# Side-chain changes in a minibinder against a Saitoella complicata thioesterase domain protein

The target was a thioesterase domain-containing protein from Saitoella complicata. The site combined several helices, a stretch of beta strands and nearby loops, and the 64-residue minibinder met it mainly with two helices.

Target sequence: MSDSSPKSSDADKIAYLTSILTSPLMSSGHQKHLLRTLKAVSVDDDWNIVLEMEVDDELCNPMGNLHGGAMALIVDVCTSFSGMGRGIGIAVSRNLSVSYLRPAPSGCKIQIETEVVSISKRMTLYRCTIRDAETKKIIAIGEHDKAILGGSHKL

Starting binder: MKKKKSREEKVEIVEIIIELFPEFVEEYRRRVKESGGGPSEESAEIFLELMERFFELVKELLDR

Predicted structure:
């Protein structure tokens, strides 16, 4: 069956595909390390998720601390799991922001806490907190705003 | 009539998603490589097909 959706919908899909195809997740081995070390700890009724992982050298800057870019990838990936649980299909990041508060040295364990802030017809908003798993001190805080692409990919 | 999932069942779904998504990425890379590589309209169609299938599997997990 051929797709007859409007041309503006096609442009949104192309933008989504371009961002995914050129992202570090699709073009590097960093996704394998992140996904292999991630463990889901809990999921609540609203699909707020707690995950944990160990920081390894491959994700660190030359000073031996978790790279700011890796923290942004963690926020992006983990908040998207919350969206998937809430039935959100294909969506495009409109804003991803991270405030870096403390270093996370190689070998430390971190907890990643996601929060579904808002879901509307075309938009989702999430927050994310990365903490040291032992001390509970906040390492980074993120927000992730995603636009839901047309109904053809709705769950 | 859908059964409400326990927190443990939801954790399992997240674990399955974590294991499943890299397989779709690898399949995408394999099919693009076989078709001549690089961004193109064909590679975009391959990605859309695989992402639609991935989200159908996620929906199936949620509906169990």
């Amino acid at each position: 069956m051929s797709d007859s959706s409007p041309k503006s919908s096609d442009a949104d899909k192309i933008a989504y595909l371009t961002s995914i195809l050129t992202s570090p997740l699709m073009s590097s081995g960093h996704q394998k390390h992140l996904l292999r070390t991630l463990k889901a700890v809990s999921v609540d009724d609203d699909w707020n998720i707690v995950l944990e992982m160990e920081v390894d050298d491959e994700l660190c800057n030359p000073m031996g601390n978790l790279h700011g870019g890796a923290m942004a990838l963690i926020v992006d990936v983990c908040t998207s799991f919350s969206g998937m649980g809430r039935g959100i299909g294909i969506a495009v990041s409109r804003n991803l922001s991270v405030s870096y508060l403390r270093p996370a040295p190689s070998g430390c364990k971190i907890q990643i806490e996601t929060e579904v802030v808002s879901i509307s017809k075309r938009m989702t908003l999430y927050r994310c907190t990365i903490r040291d798993a032992e001390t509970k001190k906040i390492i980074a805080i993120g927000e992730h705003d995603k636009a839901i692409l047309g109904g053809s990919h709705k769950l | 009539m859908k059964k409400k999932k326990s927190r443990e069942e939801k954790v399992e779904i997240v674990e399955i998603i974590i294991e499943l998504f890299p397989e779709f990425v690898e399949e995408y890379r394999r099919r693009v490589k076989e078709s001549g590589g690089g961004p193109s309209e064909e590679s975009a169609e391959i990605f859309l097909e695989l992402m639609e299938r991935f989200f159908e599997l996620v929906k199936e997990l949620l509906d169990r």

All structures and binding changes here were predicted by a computational model, and none was observed experimentally. Each variant was compared with the baseline, the best design up to that point, and its changes were kept only if it ranked better. Changes always refer to the binder, and target residues are labelled as such.

## Arg7Val and Phe55Met

Arg7Val in helix 1 with Phe55Met in helix 2 was strongly disfavored by the calculation. Arg7 had rested against target Asp44, and Phe55 against target Met84, Gly89 and Ile90. The variant could not be placed reliably, so its contacts were unknown and neither change could be singled out.

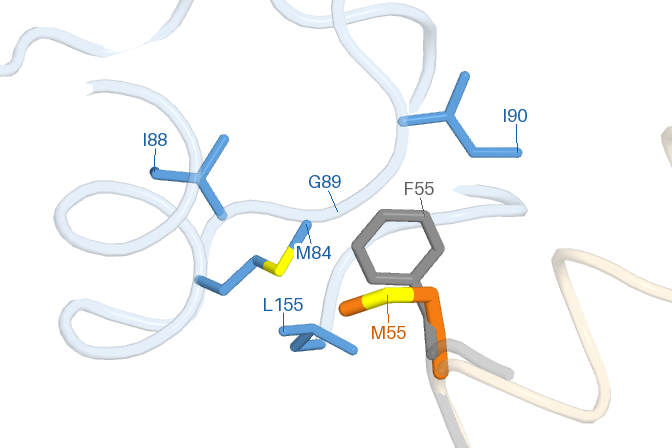
Phe55Met overlaid on the baseline pose near target Met84, Gly89 and Ile90, with the old side chain gray, the new one orange and target residues blue. Only one of the repeated predictions is pictured each time, with dashes for its possible hydrogen bonds; the text follows the consensus of the predictions, so the two can differ.

## Arg29Lys and Leu48Gln

Arg29Lys in helix 1 and Leu48Gln in helix 2 left predicted affinity about the same. Position 29 traded a hydrogen bond to the target Met26 backbone for packing on target Leu21. Polar Gln48 gave up leucine's contact with target Leu17 and only grazed target Lys13. New contacts elsewhere may have compensated.

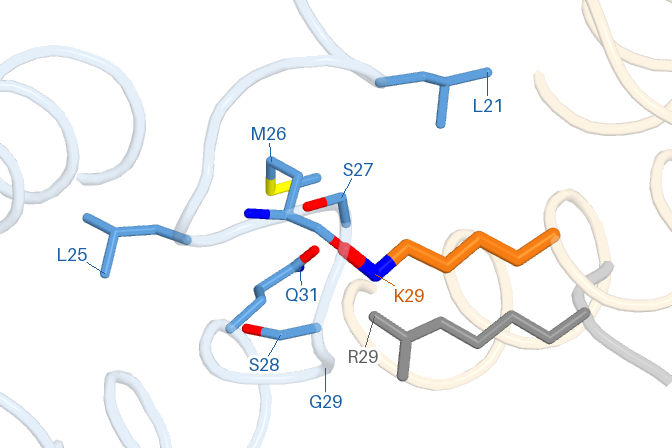
Arg29Lys beside target Leu21 and Met26.

## Arg7Leu

With Arg7Leu alone, the design ranked far worse. The contact with target Asp44 could not be followed, because no dependable binding mode emerged. Target Asp44 and Asp45 make this spot acidic, so it probably suited a long, positive side chain better than a hydrocarbon.

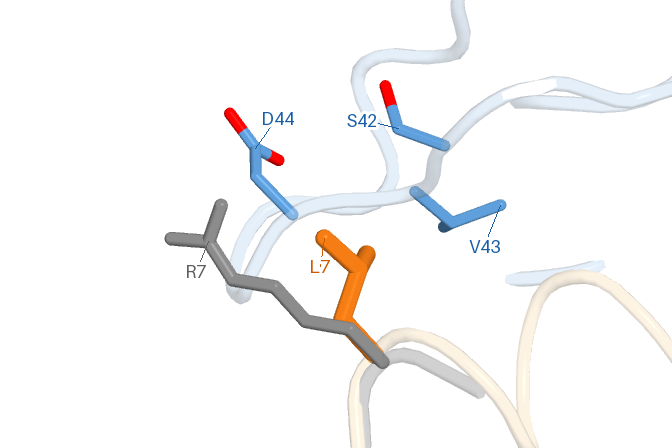
Arg7Leu overlaid on the baseline pose near target Val43 and Asp44.

## Leu48Val and Phe55Trp

Predicted affinity increased with Leu48Val and Phe55Trp, both in helix 2. The shorter Val48 left target Leu17 and just brushed target Ile90. Trp55 kept target Met84 and Gly89, and exchanged target Ile90 for Gly87 and Ile88. A broad indole can lie against the exposed backbone of a glycine-rich loop, which may have helped, though the changes were not separated. Both entered the baseline.

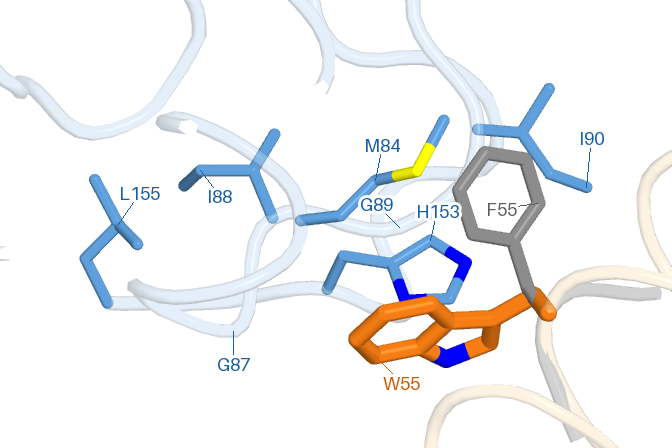
Phe55Trp beside target Met84 and the loop from Gly87 to Ile90.

## Pro22Leu

Pro22Leu, in helix 1, made the modelled interaction stronger. Proline had by then contacted only target Lys32, whereas leucine reached target Lys32, Leu35 and Arg36. It plausibly offered more nonpolar surface to the target leucine and the carbon stems of the basic residues, while restoring a backbone NH to the helix. Leu22 was carried forward.

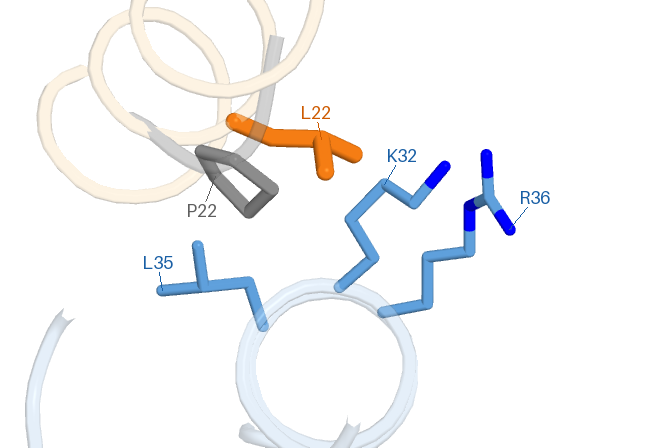
Pro22Leu facing target Lys32, Leu35 and Arg36.

## Val25Leu

The calculation disfavored Val25Leu, also in helix 1. Valine had lightly touched target Gln31, Lys32 and Leu35, while leucine settled against Gln31 alone. Extra hydrophobic bulk beside a polar amide may have fitted poorly, although the contacts gave no clear cause.

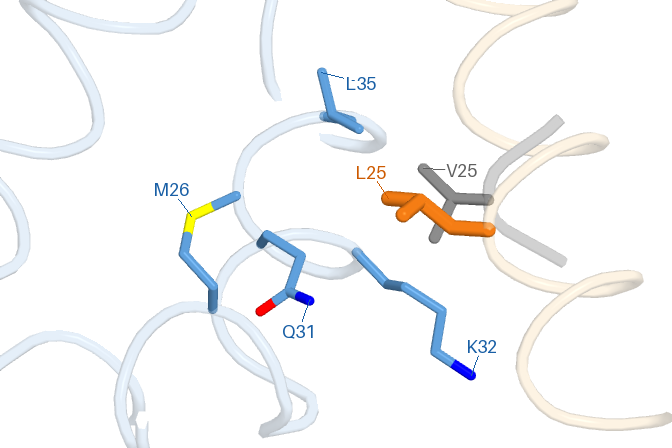
Val25Leu near target Gln31, Lys32 and Leu35.

## Ile17Thr and Glu52Lys

Predicted affinity was lower with Ile17Thr in helix 1 and Glu52Lys in helix 2. Thr17 still met target Phe81, but brought a smaller, more polar side chain to the ring. Lys52 lay against target Ile90, which glutamate had only skimmed. Binder Arg7 and Lys10 also lost polar bonds to target Asp45, so several causes were possible.

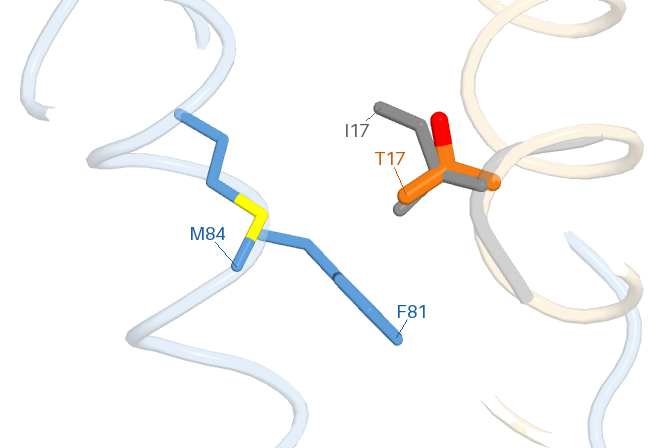
Ile17Thr near target Phe81 and Met84.

## Leu22Phe and Glu41Val

Leu22Phe in helix 1, paired with Glu41Val in helix 2, ranked far worse. Phe22 retained target Lys32 and Leu35 but lost Arg36, the binder shifted, and its Glu26 lost a salt bridge to that same arginine. Position 41 had no lasting target contact in either form. The rigid ring was therefore the likelier cause, though it was not tested alone.

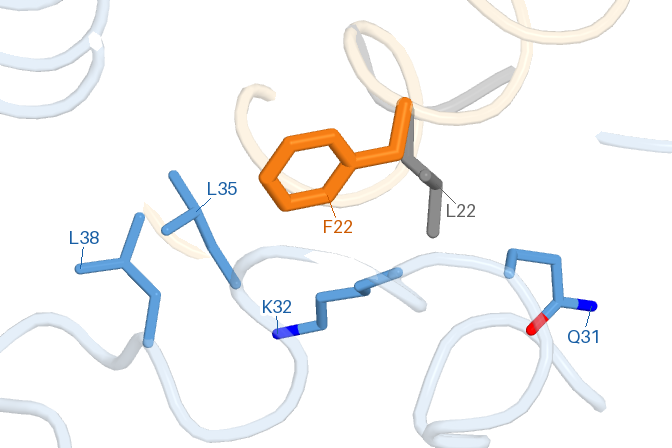
Leu22Phe near target Lys32 and Leu35, with the old binder overlaid on the new pose.

## Glu26Lys and Glu45Val

The modelled interaction got weaker with Glu26Lys in helix 1 and Glu45Val in helix 2. Glu26 had leaned on target Lys32 and paired with target Arg36. Lys26 did neither, as might be expected of a positive charge facing a basic patch. Position 45 stayed off the target, but its contribution could not be excluded.

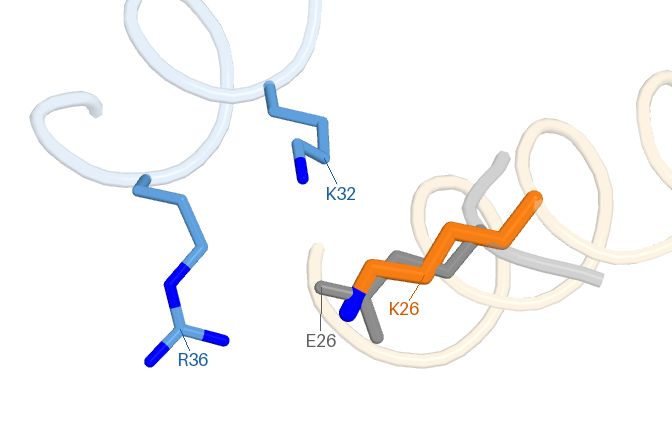
Glu26Lys opposite target Lys32 and Arg36.

## Arg7Leu and Ala44Trp

Predicted affinity decreased sharply when Arg7Leu was combined with Ala44Trp in helix 2. Arg7 had contacted target Asp44 and formed a salt bridge with target Asp45, while Leu7 merely grazed target Val43. Ala44 had fitted against target Leu17, but the much larger tryptophan met target Ser8 and Val92 in a shifted pose. Since Arg7Leu had already been costly alone, the tryptophan's share was unclear.

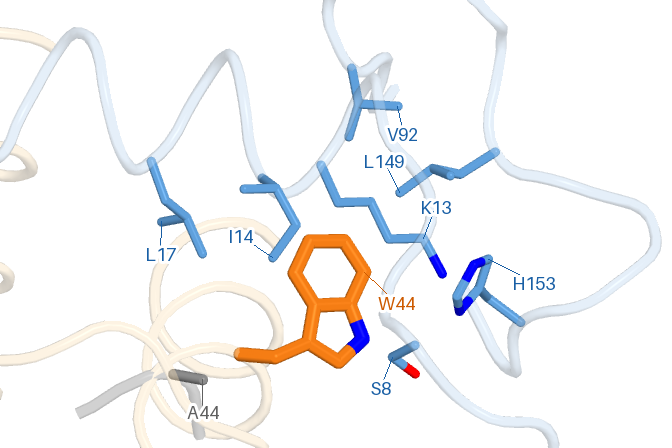
Ala44Trp among target Ser8, Leu17 and Val92.

## Val11Met and Tyr28Asp

Val11Met and Tyr28Asp, both in helix 1, were heavily disfavored by the calculation. Met11 kept valine's contacts with target Ala40, Ser42 and Val43 and added Val41. Asp28 lost tyrosine's packing on target Met26. A short carboxylate is a poor partner for methionine, although crowding by Met11 could also have contributed.

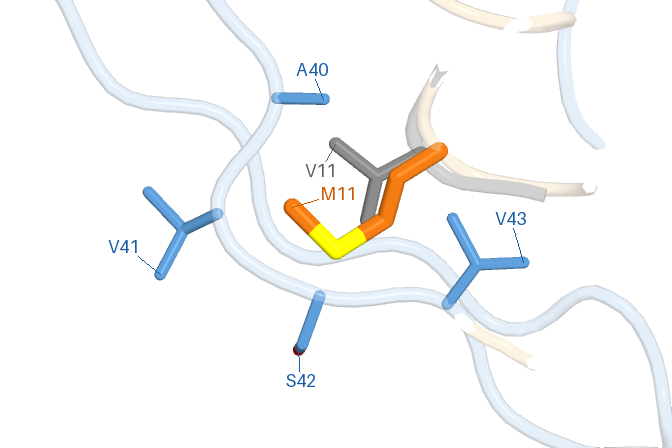
Val11Met along target Ala40 to Val43.

## Glu52Leu

Glu52Leu in helix 2 ranked worse. Glutamate had only brushed target Ile90 and His153, and leucine made no persistent contact. So small a difference did not explain the result.

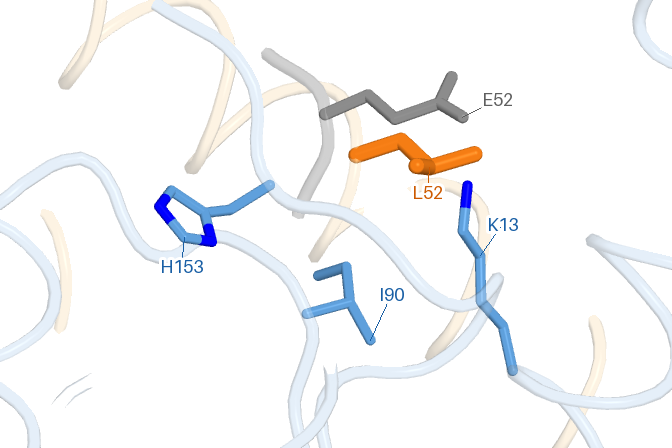
Glu52Leu near target Lys13, Ile90 and His153.

## Trp55Gln

Predicted affinity was much lower with Trp55Gln in helix 2. Tryptophan had covered target Met84, Gly87, Ile88 and Gly89, whereas glutamine hardly reached target Gly89 and Ile90. This single change suggested that the large aromatic surface was an important anchor.

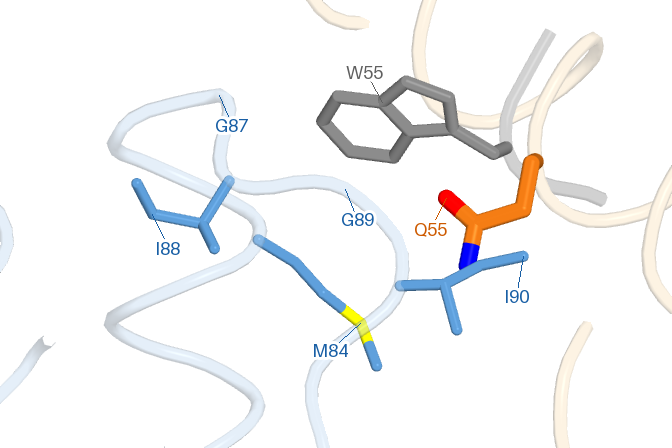
Trp55Gln beside target Met84 and the loop from Gly87 to Ile90.

## Arg29Tyr and Leu62Tyr

Arg29Tyr in helix 1 and Leu62Tyr in helix 2 greatly weakened the modelled interaction. Arg29 had hydrogen-bonded to target Gln31 and the target Ser28 backbone, and Leu62 had nestled against target Trp47 and Gly85. The model found no trustworthy arrangement for the variant. Either ring might have been hard to accommodate.

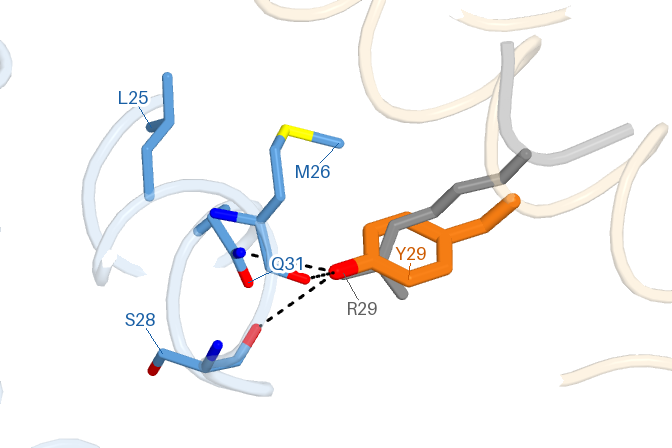
Arg29Tyr near target Ser28 and Gln31.

## Ile17Met and Tyr28His

The calculation favored Ile17Met with Tyr28His, both in helix 1. Isoleucine had contacted target Phe81, and the longer, flexible methionine reached both Phe81 and Met84. His28 preserved a ring against target Met26. Better filling of the hydrophobic patch was a plausible reason, but neither change was isolated. Both joined the baseline.

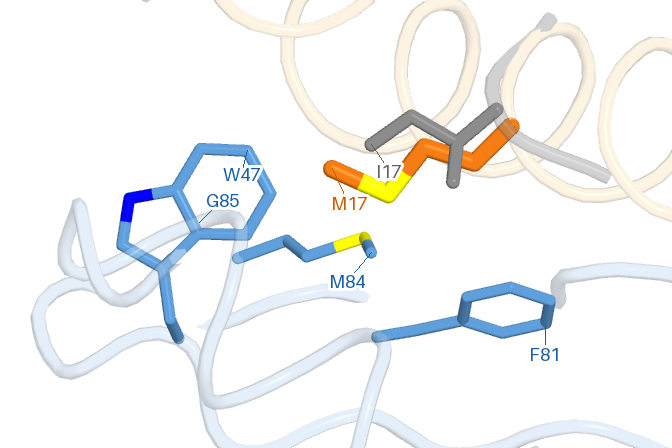
Ile17Met beside target Phe81 and Met84.

## Glu15Gln and Phe21Arg

Predicted affinity barely moved with Glu15Gln and Phe21Arg in helix 1. Gln15 kept the hydrogen bond to the target Ala40 backbone, though not the packing there. Arg21 retained phenylalanine's contacts with target Val77 and Phe81, added Leu35, and hydrogen-bonded to target Gln31 and Ser80. Those bonds may have offset the cost of burying a charge.

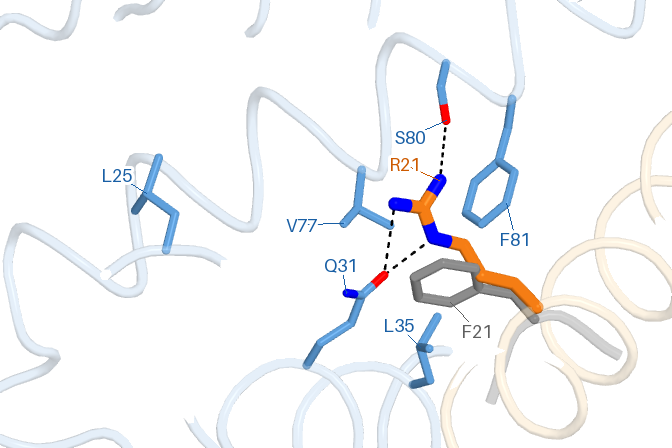
Phe21Arg among target Gln31, Val77, Ser80 and Phe81.

## Glu15Gln and Trp55Gln

Glu15Gln together with Trp55Gln ranked worse. Gln15 again bonded to the target Ala40 backbone, and now leaned on target Lys39. Gln55 contacted target Gly89 and Ile90 but surrendered Met84, Gly87 and Ile88. Given the earlier result for Trp55Gln alone, losing the indole was the probable cause.

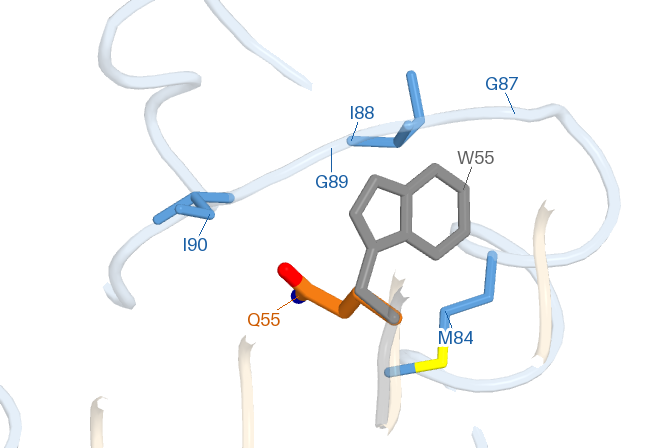
Trp55Gln near target Met84, Gly89 and Ile90.

## Glu41Arg

Glu41Arg in helix 2 left the ranking essentially unchanged. Both side chains made only glancing contact with target Leu21, so the charge at this peripheral position apparently mattered little.

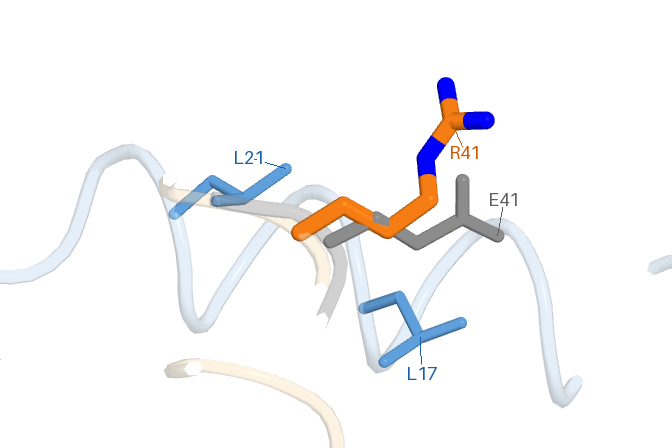
Glu41Arg near target Leu17 and Leu21.

## Arg29Asp and Ser40Leu

The modelled interaction stayed about as strong with Arg29Asp in helix 1 and Ser40Leu in the connecting loop. Arg29 had packed against and hydrogen-bonded to target His30. Asp29 instead bonded to target Ser28 and formed a salt bridge with target Lys32. Leu40 packed on target Leu21, which serine had scarcely reached. The gains and losses seemed to balance, and the baseline was retained.

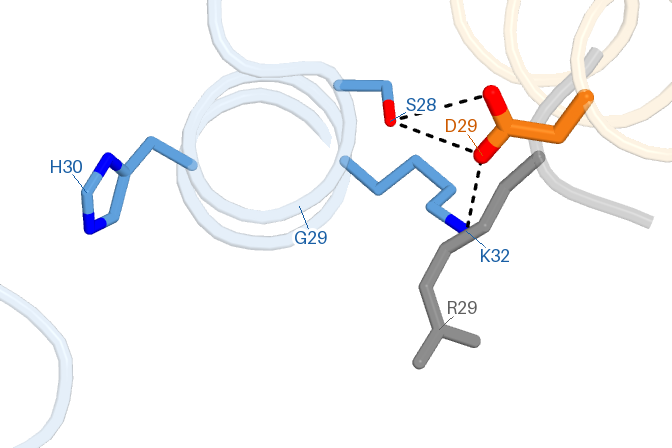
Arg29Asp near target Ser28, His30 and Lys32.

## The resulting design

The best design carried Ile17Met, Pro22Leu, Tyr28His, Leu48Val and Phe55Trp. It ranked far better than the starting binder, and its interface was predicted with confidence.

Final binder: MKKKKSREEKVEIVEIMIELFLEFVEEHRRRVKESGGGPSEESAEIFVELMERFWELVKELLDR

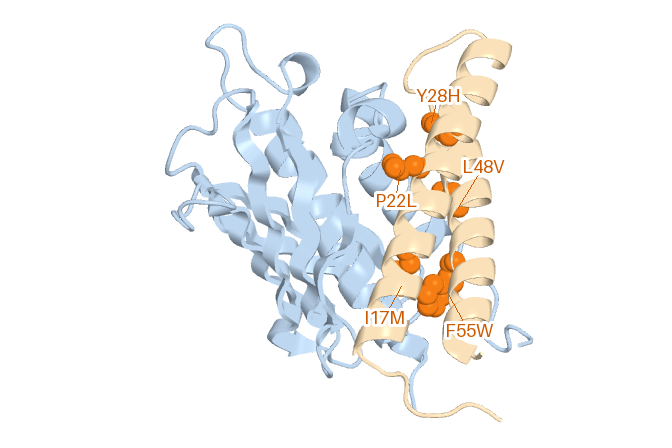
The whole final complex, with the target pale blue, the binder pale orange and side chains that differ from the start shown as orange spheres.

## What this target wants from a binder

The predictions favored a hydrophobic center with suitable charges at its edges. Single changes gave the clearest evidence. They supported arginine at binder position 7 beside target Asp44 and Asp45, leucine at 22 against target Lys32 and Leu35, and tryptophan at 55 across target Met84 and the glycine-rich loop. Valine was preferred to leucine at 25, and glutamate to leucine at 52.

Paired changes pointed less firmly to methionine at 17 against target Phe81 and Met84, an acid at 26 near target Lys32 and Arg36, and a ring at 28 against target Met26. In the final model, binder Lys10, Val11, Ile13, Val14 and Glu15 held the target's strand region, and binder Leu62 covered target Trp47 and Gly85. Binder Ala44 and Val48 met target Leu17. Positions 15, 21, 29 and 41 tolerated some polar or charged replacements without a predicted gain.

The calculation argued most clearly against aliphatic residues at 7 and glutamine at 55. Phe22, Lys26, Trp44, Thr17, Met11 with Asp28, and tyrosines at 29 and 62 also call for caution, although each was disfavored only as part of a pair.